The binder covers a mostly helical patch of the regulatory protein RecX from Arthrobacter. Alanines and leucines form its nonpolar middle, with positively charged side chains around them and a charged loop alongside.

Target sequence: MASPQRELDQVANLGQRGWRDDDSAARVLEILAGLRQGGLIGPDAILEDMRSRGFSRADLARLRLLIRKTPAEAPTPR

Starting minibinder, 67 residues: SPEERRERRIARIARRQYEDASLDDLEDLLRDQRSKQRRGQGDPRKVRVHIRVLEELIAEKRAAEAA

None of these binders has been made or tested, so all structures and outcomes are computed. Target residues are labelled RecX; all others belong to the binder. Each variant is built on the current lead, the best design so far.

## Positions 18 and 20

Tyr18 grazes RecX Leu65, and Asp20 grazes RecX Leu65 and Arg68. With threonine in place of Tyr18 and glycine in place of Asp20, how does binding compare with the start? It is predicted to be far worse, with no reliable bound arrangement. Losing a ring while loosening the neighboring loop may undermine the local shape.

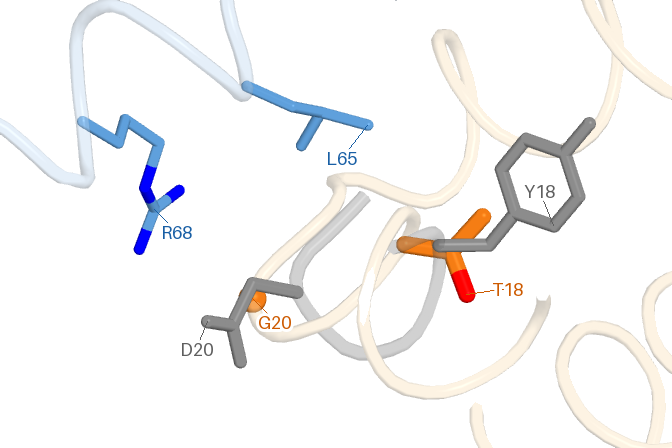
Threonine at 18 and glycine at 20 near RecX Leu65 and Arg68, with old side chains gray, new ones orange and target residues blue. Here and below, any dashes link polar atoms that lie close in one sampled model; the text counts only contacts that most of the models share.

## Positions 17, 29 and 65

Gln17 brushes RecX Leu65 and Lys69, Leu29 rests on RecX Ala58, Ala61 and Arg62, and Glu65 has no steady target contact. Tyrosine in place of Gln17, isoleucine in place of Leu29 and leucine in place of Glu65: keep or toss? Keep; predicted binding improves, making this the current lead.

Tyr17 lies against RecX Leu65 and Leu66, while Ile29 retains RecX Ala61 and Arg62. RecX Lys69 gains backbone hydrogen bonds with Arg16 and Tyr17 and a salt bridge with Asp20. These additions may explain the gain, but no single mutation can be credited.

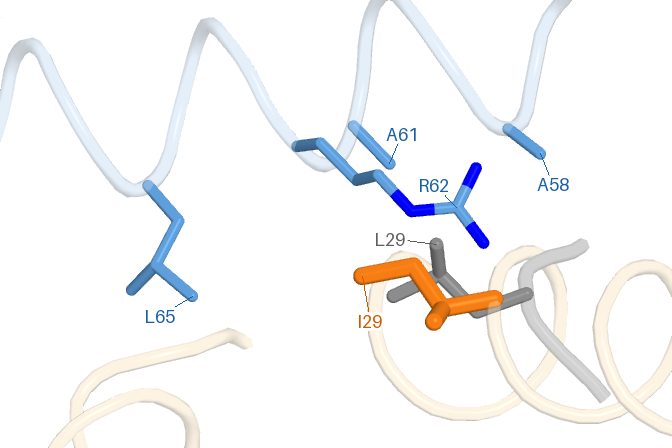
Isoleucine at 29 with RecX Ala58, Ala61, Arg62 and Leu65.

## Position 46

Lys46, in the third helix, forms a salt bridge with RecX Asp22. How is binding affected by methionine in place of Lys46? Negatively, in the prediction. Methionine makes no lasting contact, so the lost charge pair is the likely cost.

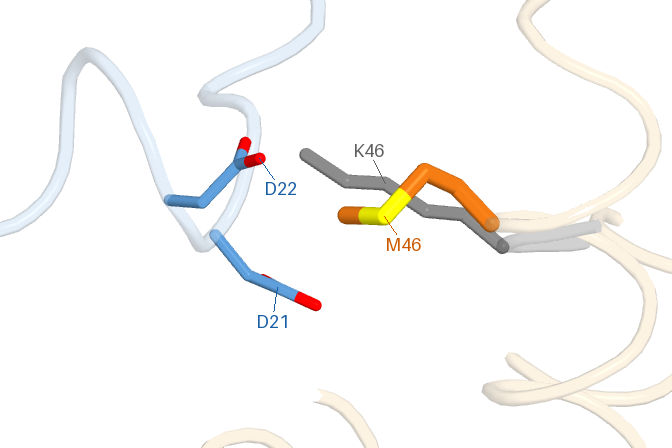
Methionine at 46 with RecX Asp21 and Asp22.

## Positions 17 and 20

Tyr17 covers RecX Leu65 and Leu66, and Asp20 pairs with RecX Lys69. With aspartate in place of Tyr17 and tyrosine in place of Asp20, how does the variant compare? It is predicted to bind worse than the current lead.

Asp17 takes over the salt bridge, Tyr20 leans on RecX Arg68 and Tyr18 meets RecX Leu65. That apparently cannot offset losing position 17's leucine contacts and Arg16's backbone hydrogen bond.

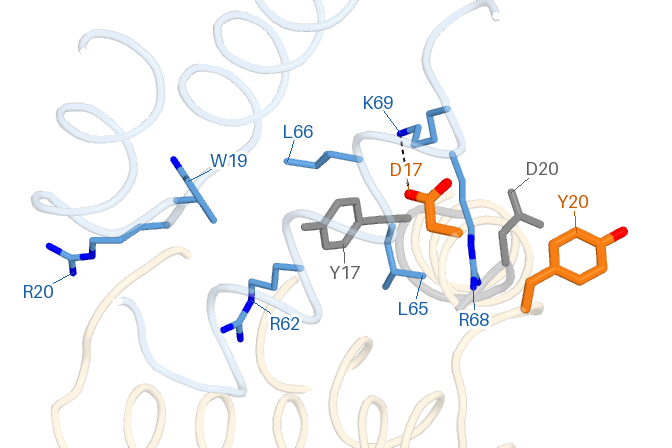
Aspartate at 17 and tyrosine at 20 with RecX Leu65, Leu66, Arg68 and Lys69.

## Positions 13 and 21

Ile13, in the first helix, has no steady target partner; Ala21, in the loop, sits on RecX Leu65. Lysine in place of Ile13 and glycine in place of Ala21: keep or toss? Keep both; modelled binding improves.

Lys13 forms a salt bridge with RecX Asp22, while Gly21 only skims the target. Tyr18 settles on RecX Leu65, and Tyr17 hydrogen-bonds to the backbone of RecX Arg62. The added charge, the room left by glycine, or both may help.

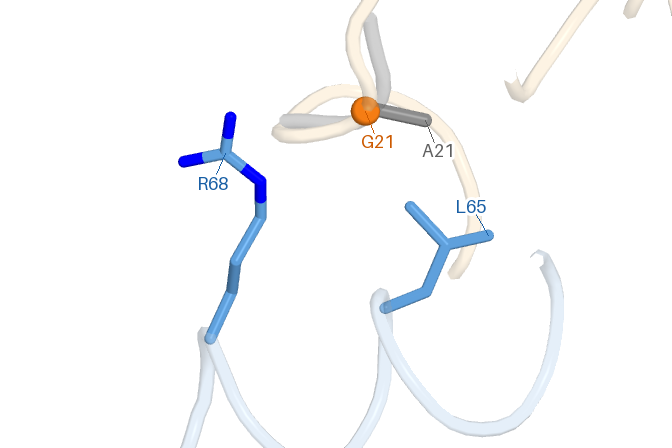
Glycine at 21 with RecX Leu65 and Arg68.

## Positions 25 and 36

In the second helix, Asp25 touches RecX Ala61 and forms a salt bridge with RecX Arg64, while Lys36 lies near the like charges of RecX Arg20 and Arg62. How is binding affected by tryptophan in place of Asp25 and arginine in place of Lys36? Predicted binding falls sharply, leaving no trustworthy placement. Tryptophan removes the negative charge and probably crowds the interface.

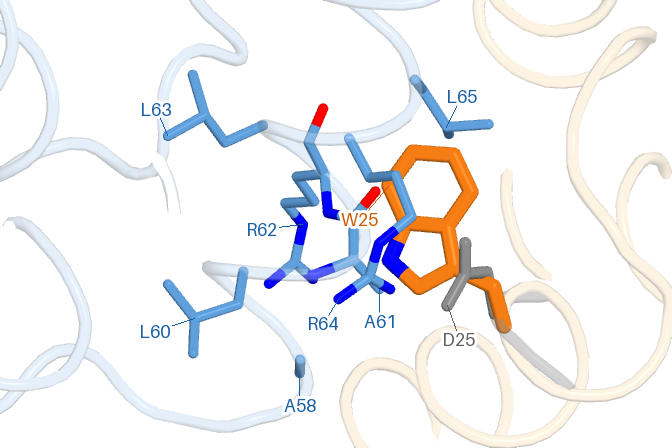
Tryptophan at 25, overlaid on the earlier pose, near RecX Ala61, Arg64 and Leu65.

## Positions 17 and 33

Tyr17 contacts RecX Arg62, Leu65, Leu66 and Lys69; Gln33 just reaches RecX Arg62. With glutamine in place of Tyr17 and asparagine in place of Gln33, how does the variant compare? It is expected to bind comparably, and the current lead stays. Both new residues touch only lightly, and the contacts do not explain why the ring is dispensable here.

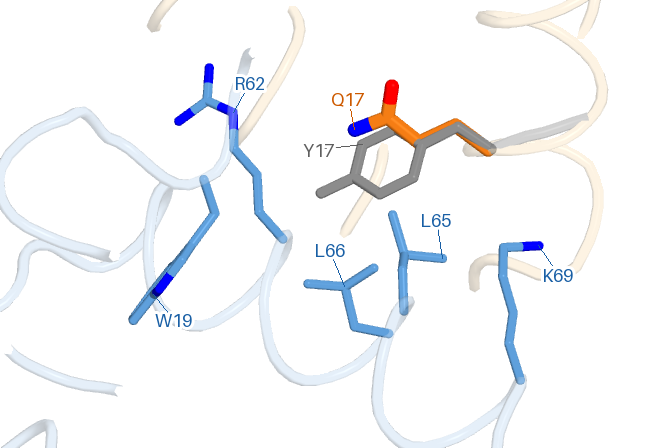
Glutamine at 17 with RecX Arg62, Leu65, Leu66 and Lys69.

## Positions 18, 22 and 25

Tyr18 rests on RecX Leu65, Ser22 grazes RecX Arg68, and Asp25 pairs with RecX Arg64. Tryptophan in place of Tyr18, aspartate in place of Ser22 and serine in place of Asp25: keep or toss? Toss; computed binding worsens greatly, and no convincing complex emerges. The missing salt bridge and larger ring are both plausible causes.

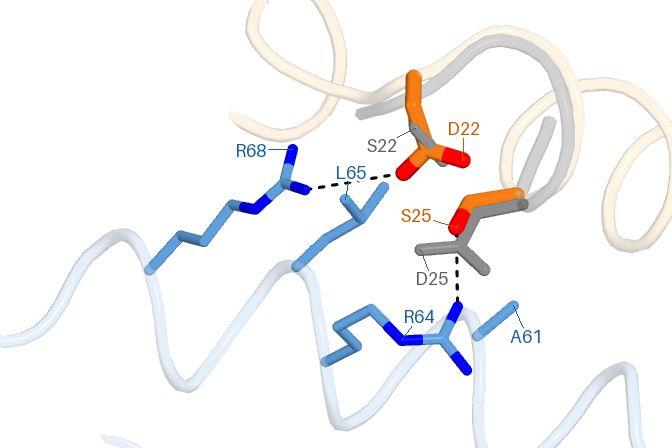
Aspartate at 22 and serine at 25 with RecX Ala61, Arg64, Leu65 and Arg68.

## Positions 17, 21 and 25

Tyr17 covers the two RecX leucines, Gly21 skims RecX Leu65 and Arg68, and Asp25 holds RecX Arg64. How is binding affected by glutamate in place of Tyr17, leucine in place of Gly21 and glutamate in place of Asp25? It is predicted to suffer badly, with no dependable pose. Position 25 keeps its charge, so extra bulk there or at 21 may matter, as may the acid at 17.

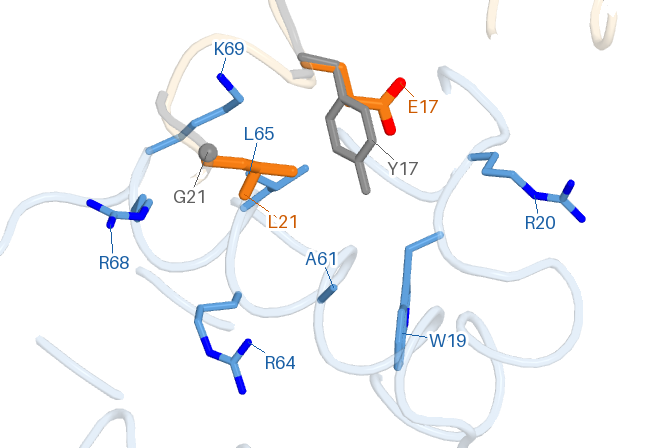
Glutamate at 17 and leucine at 21, overlaid on the earlier pose, with RecX Arg64, Leu65, Arg68 and Lys69.

## Positions 17, 33 and 52

Tyr17 lies on the RecX leucines, Gln33 brushes RecX Arg62, and Arg52 lacks a steady target contact. With glutamine in place of Tyr17, asparagine in place of Gln33 and glutamine in place of Arg52, how does binding compare? It is modelled as about equal, so the current lead stands. Gln17 and Asn33 again touch lightly, and Gln52 finds no partner, suggesting that position 52 matters little.

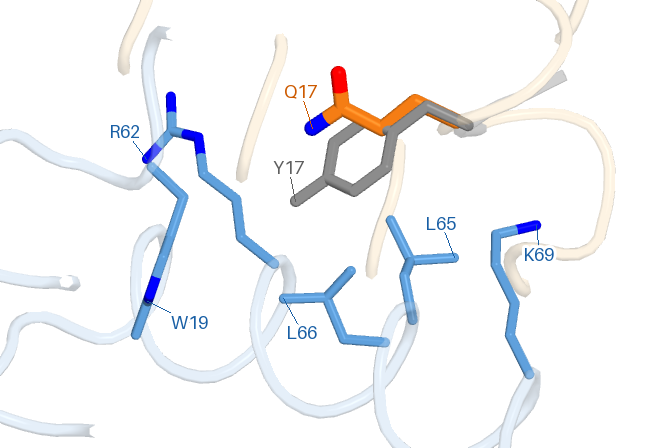
Glutamine at 17 with RecX Trp19, Arg62, Leu65, Leu66 and Lys69.

## Position 36

Lys36 holds a positive charge near RecX Arg20 and Arg62. Methionine in place of Lys36: keep or toss? Keep; predicted binding improves, and this becomes the current lead.

Met36 lies along RecX Arg20, which gains a salt bridge with Asp32, although Asp32 also nears the like charge of RecX Asp59. Methionine probably relieves repulsion while fitting against arginine's hydrocarbon stem.

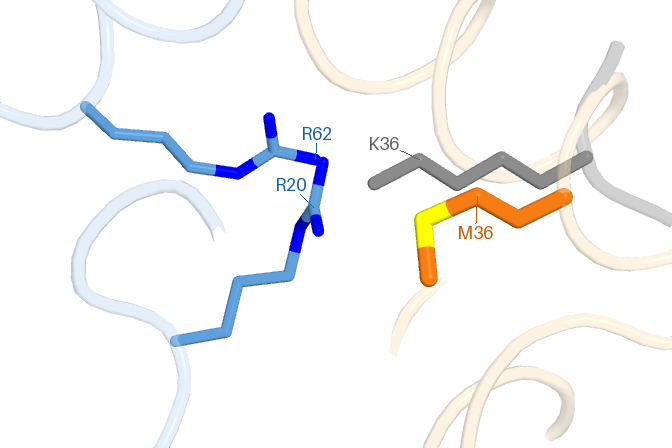
Methionine at 36 with RecX Arg20 and Arg62.

## Positions 16 and 19

Arg16 makes a backbone hydrogen bond to RecX Lys69; Glu19 has no regular target partner. How is binding affected by alanine in place of Arg16 and glutamine in place of Glu19? Hardly at all, by prediction, and neither is carried forward. Gln19 stays unengaged and Ala16 preserves the bond, which presumably needs only the backbone.

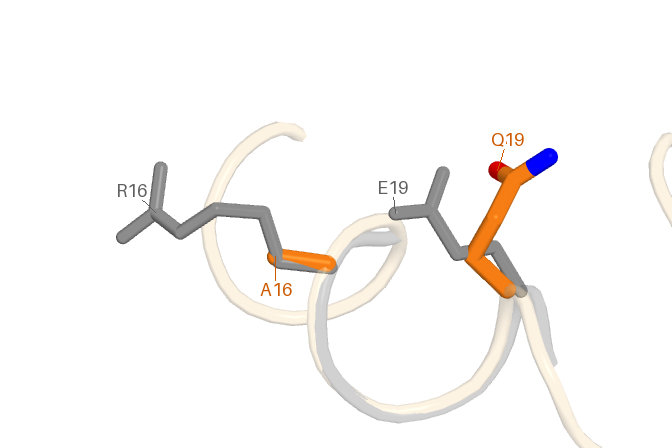
Alanine at 16 and glutamine at 19, with no target residue close enough to draw.

## Positions 36 and 46

Met36 rests on RecX Arg20, and Lys46 now only grazes RecX Arg20, Asp21 and Asp22. With glutamine in place of Met36 and tyrosine in place of Lys46, how does the variant compare? It is expected to bind worse. Gln36 hydrogen-bonds to RecX Arg20 and Tyr46 presses against it, but that arginine loses its salt bridge with Asp32, possibly the more valuable interaction.

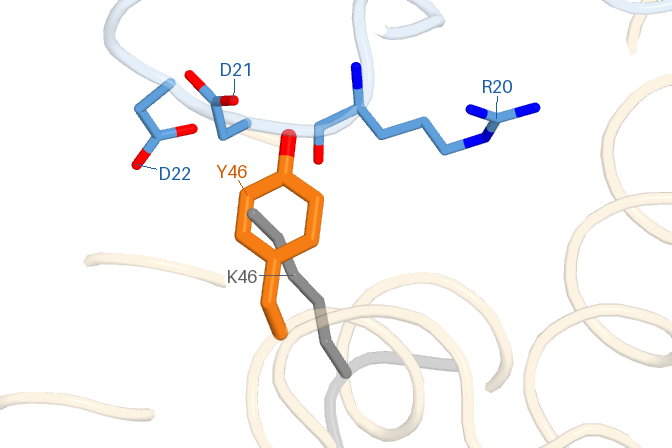
Tyrosine at 46 with RecX Arg20, Asp21 and Asp22.

## Position 36 again

Asparagine in place of Met36, which lies against RecX Arg20: keep or toss? Toss; computed binding worsens. Asn36 scarcely reaches RecX Arg20 and Arg62, and Gln33 loses the hydrogen bond it makes to RecX Arg62 in the current lead. Asparagine seems too short and polar for this spot.

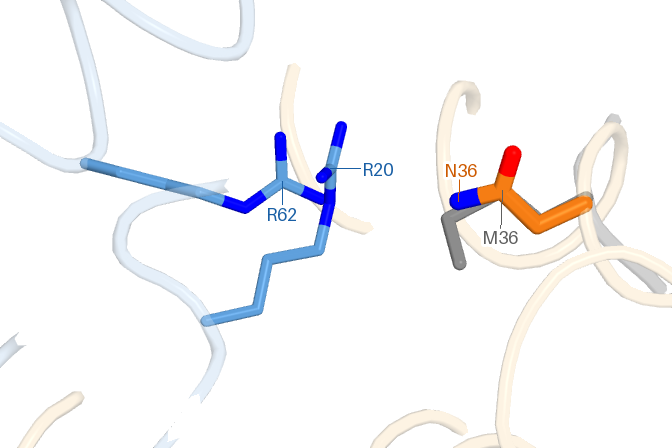
Asparagine at 36 with RecX Arg20 and Arg62.

## Positions 18 and 25

Tyr18 touches RecX Leu65, and Asp25 engages RecX Ala61 and Arg64. How is binding affected by aspartate in place of Tyr18 and alanine in place of Asp25? It is predicted to be much weaker, and the binder cannot be placed reliably. Giving up nonpolar packing and a salt bridge together probably costs too much.

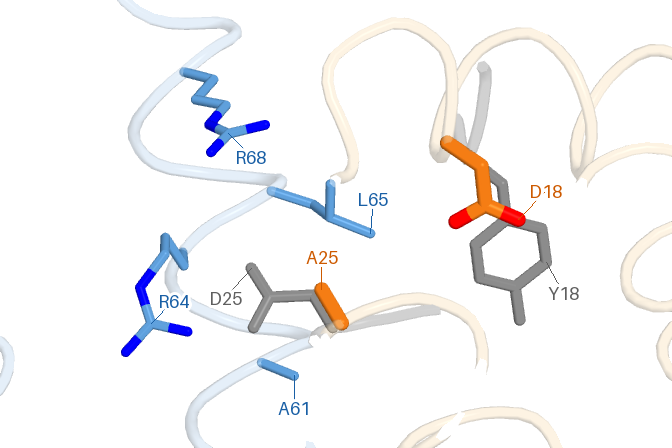
Aspartate at 18 and alanine at 25, overlaid on the earlier pose, with RecX Ala61, Arg64, Leu65 and Arg68.

## Position 32

Asp32 forms salt bridges with RecX Arg20 and Arg62, touches RecX Ala58 and sits near RecX Asp59. With asparagine in place of Asp32, how does the variant compare? Its modelled binding is worse. Asn32 still touches RecX Ala58 and hydrogen-bonds to RecX Arg62, but both salt bridges vanish. Since the shape barely changes, the charge appears worth having despite the nearby acid.

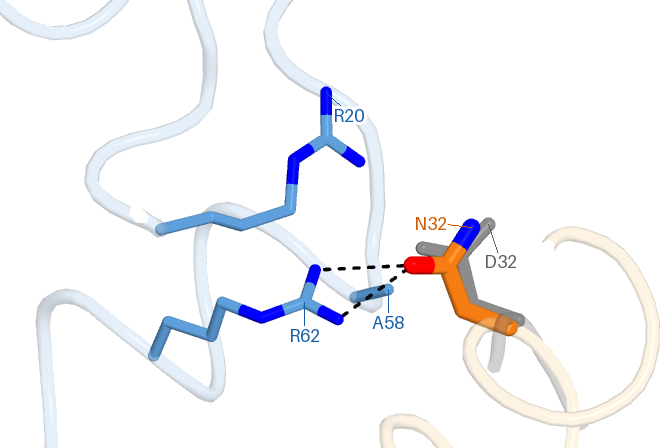
Asparagine at 32 with RecX Arg20, Ala58 and Arg62.

## Positions 18 and 28

Tyr18 sits on RecX Leu65, and Asp28 on RecX Arg57. Histidine in place of Tyr18 and glutamate in place of Asp28: keep or toss? Toss; predicted binding worsens.

His18 stays on RecX Leu65, joined by Ile29, and Glu28 adds a salt bridge with RecX Arg57 and contact with RecX Ala58. Gln33 loses its hydrogen bond to RecX Arg62, but overall the contacts do not clearly explain the decline.

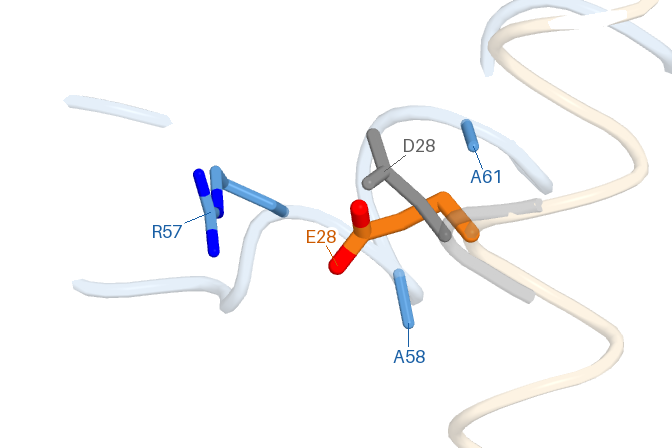
Glutamate at 28 with RecX Arg57, Ala58 and Ala61.

## What RecX wants from a binder

The best design is the variant that introduces Met36, also carrying Lys13, Tyr17, Gly21, Ile29 and Leu65. It is predicted to bind far better than the start, with a confidently modelled interface.

Its sequence: SPEERRERRIARKARRYYEDGSLDDLEDILRDQRSMQRRGQGDPRKVRVHIRVLEELIAEKRAALAA

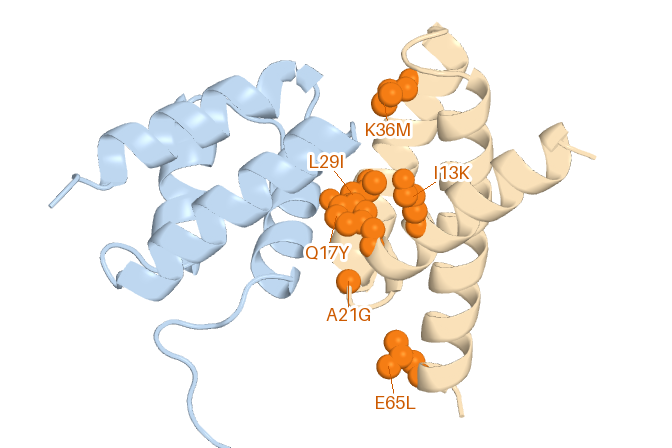
The whole final complex, with RecX pale blue, the binder pale orange and side chains that differ from the start as orange spheres.

The predictions favor a second helix that offers acids to the target's arginines: Asp32 for RecX Arg20 and Arg62, and probably Asp25 for RecX Arg64. Every variant replacing Asp25 fares far worse, even with glutamate, though each has other mutations too. Asp28, Ile29 and Gln33 complete this face, and position 36 does best with long, nonpolar methionine.

Elsewhere, they favor Tyr18 against RecX Leu65, Asp20 beside RecX Lys69 and a small residue at 21, all judged from combined mutations, plus lysine within reach of RecX Asp22. Tyr17 makes broad contact, yet variants with glutamine there do comparably. The predictions discourage acids at 17, replacing Tyr18 or Asp25, neutralizing Asp32 or Lys46, and lysine or a short polar side chain at 36.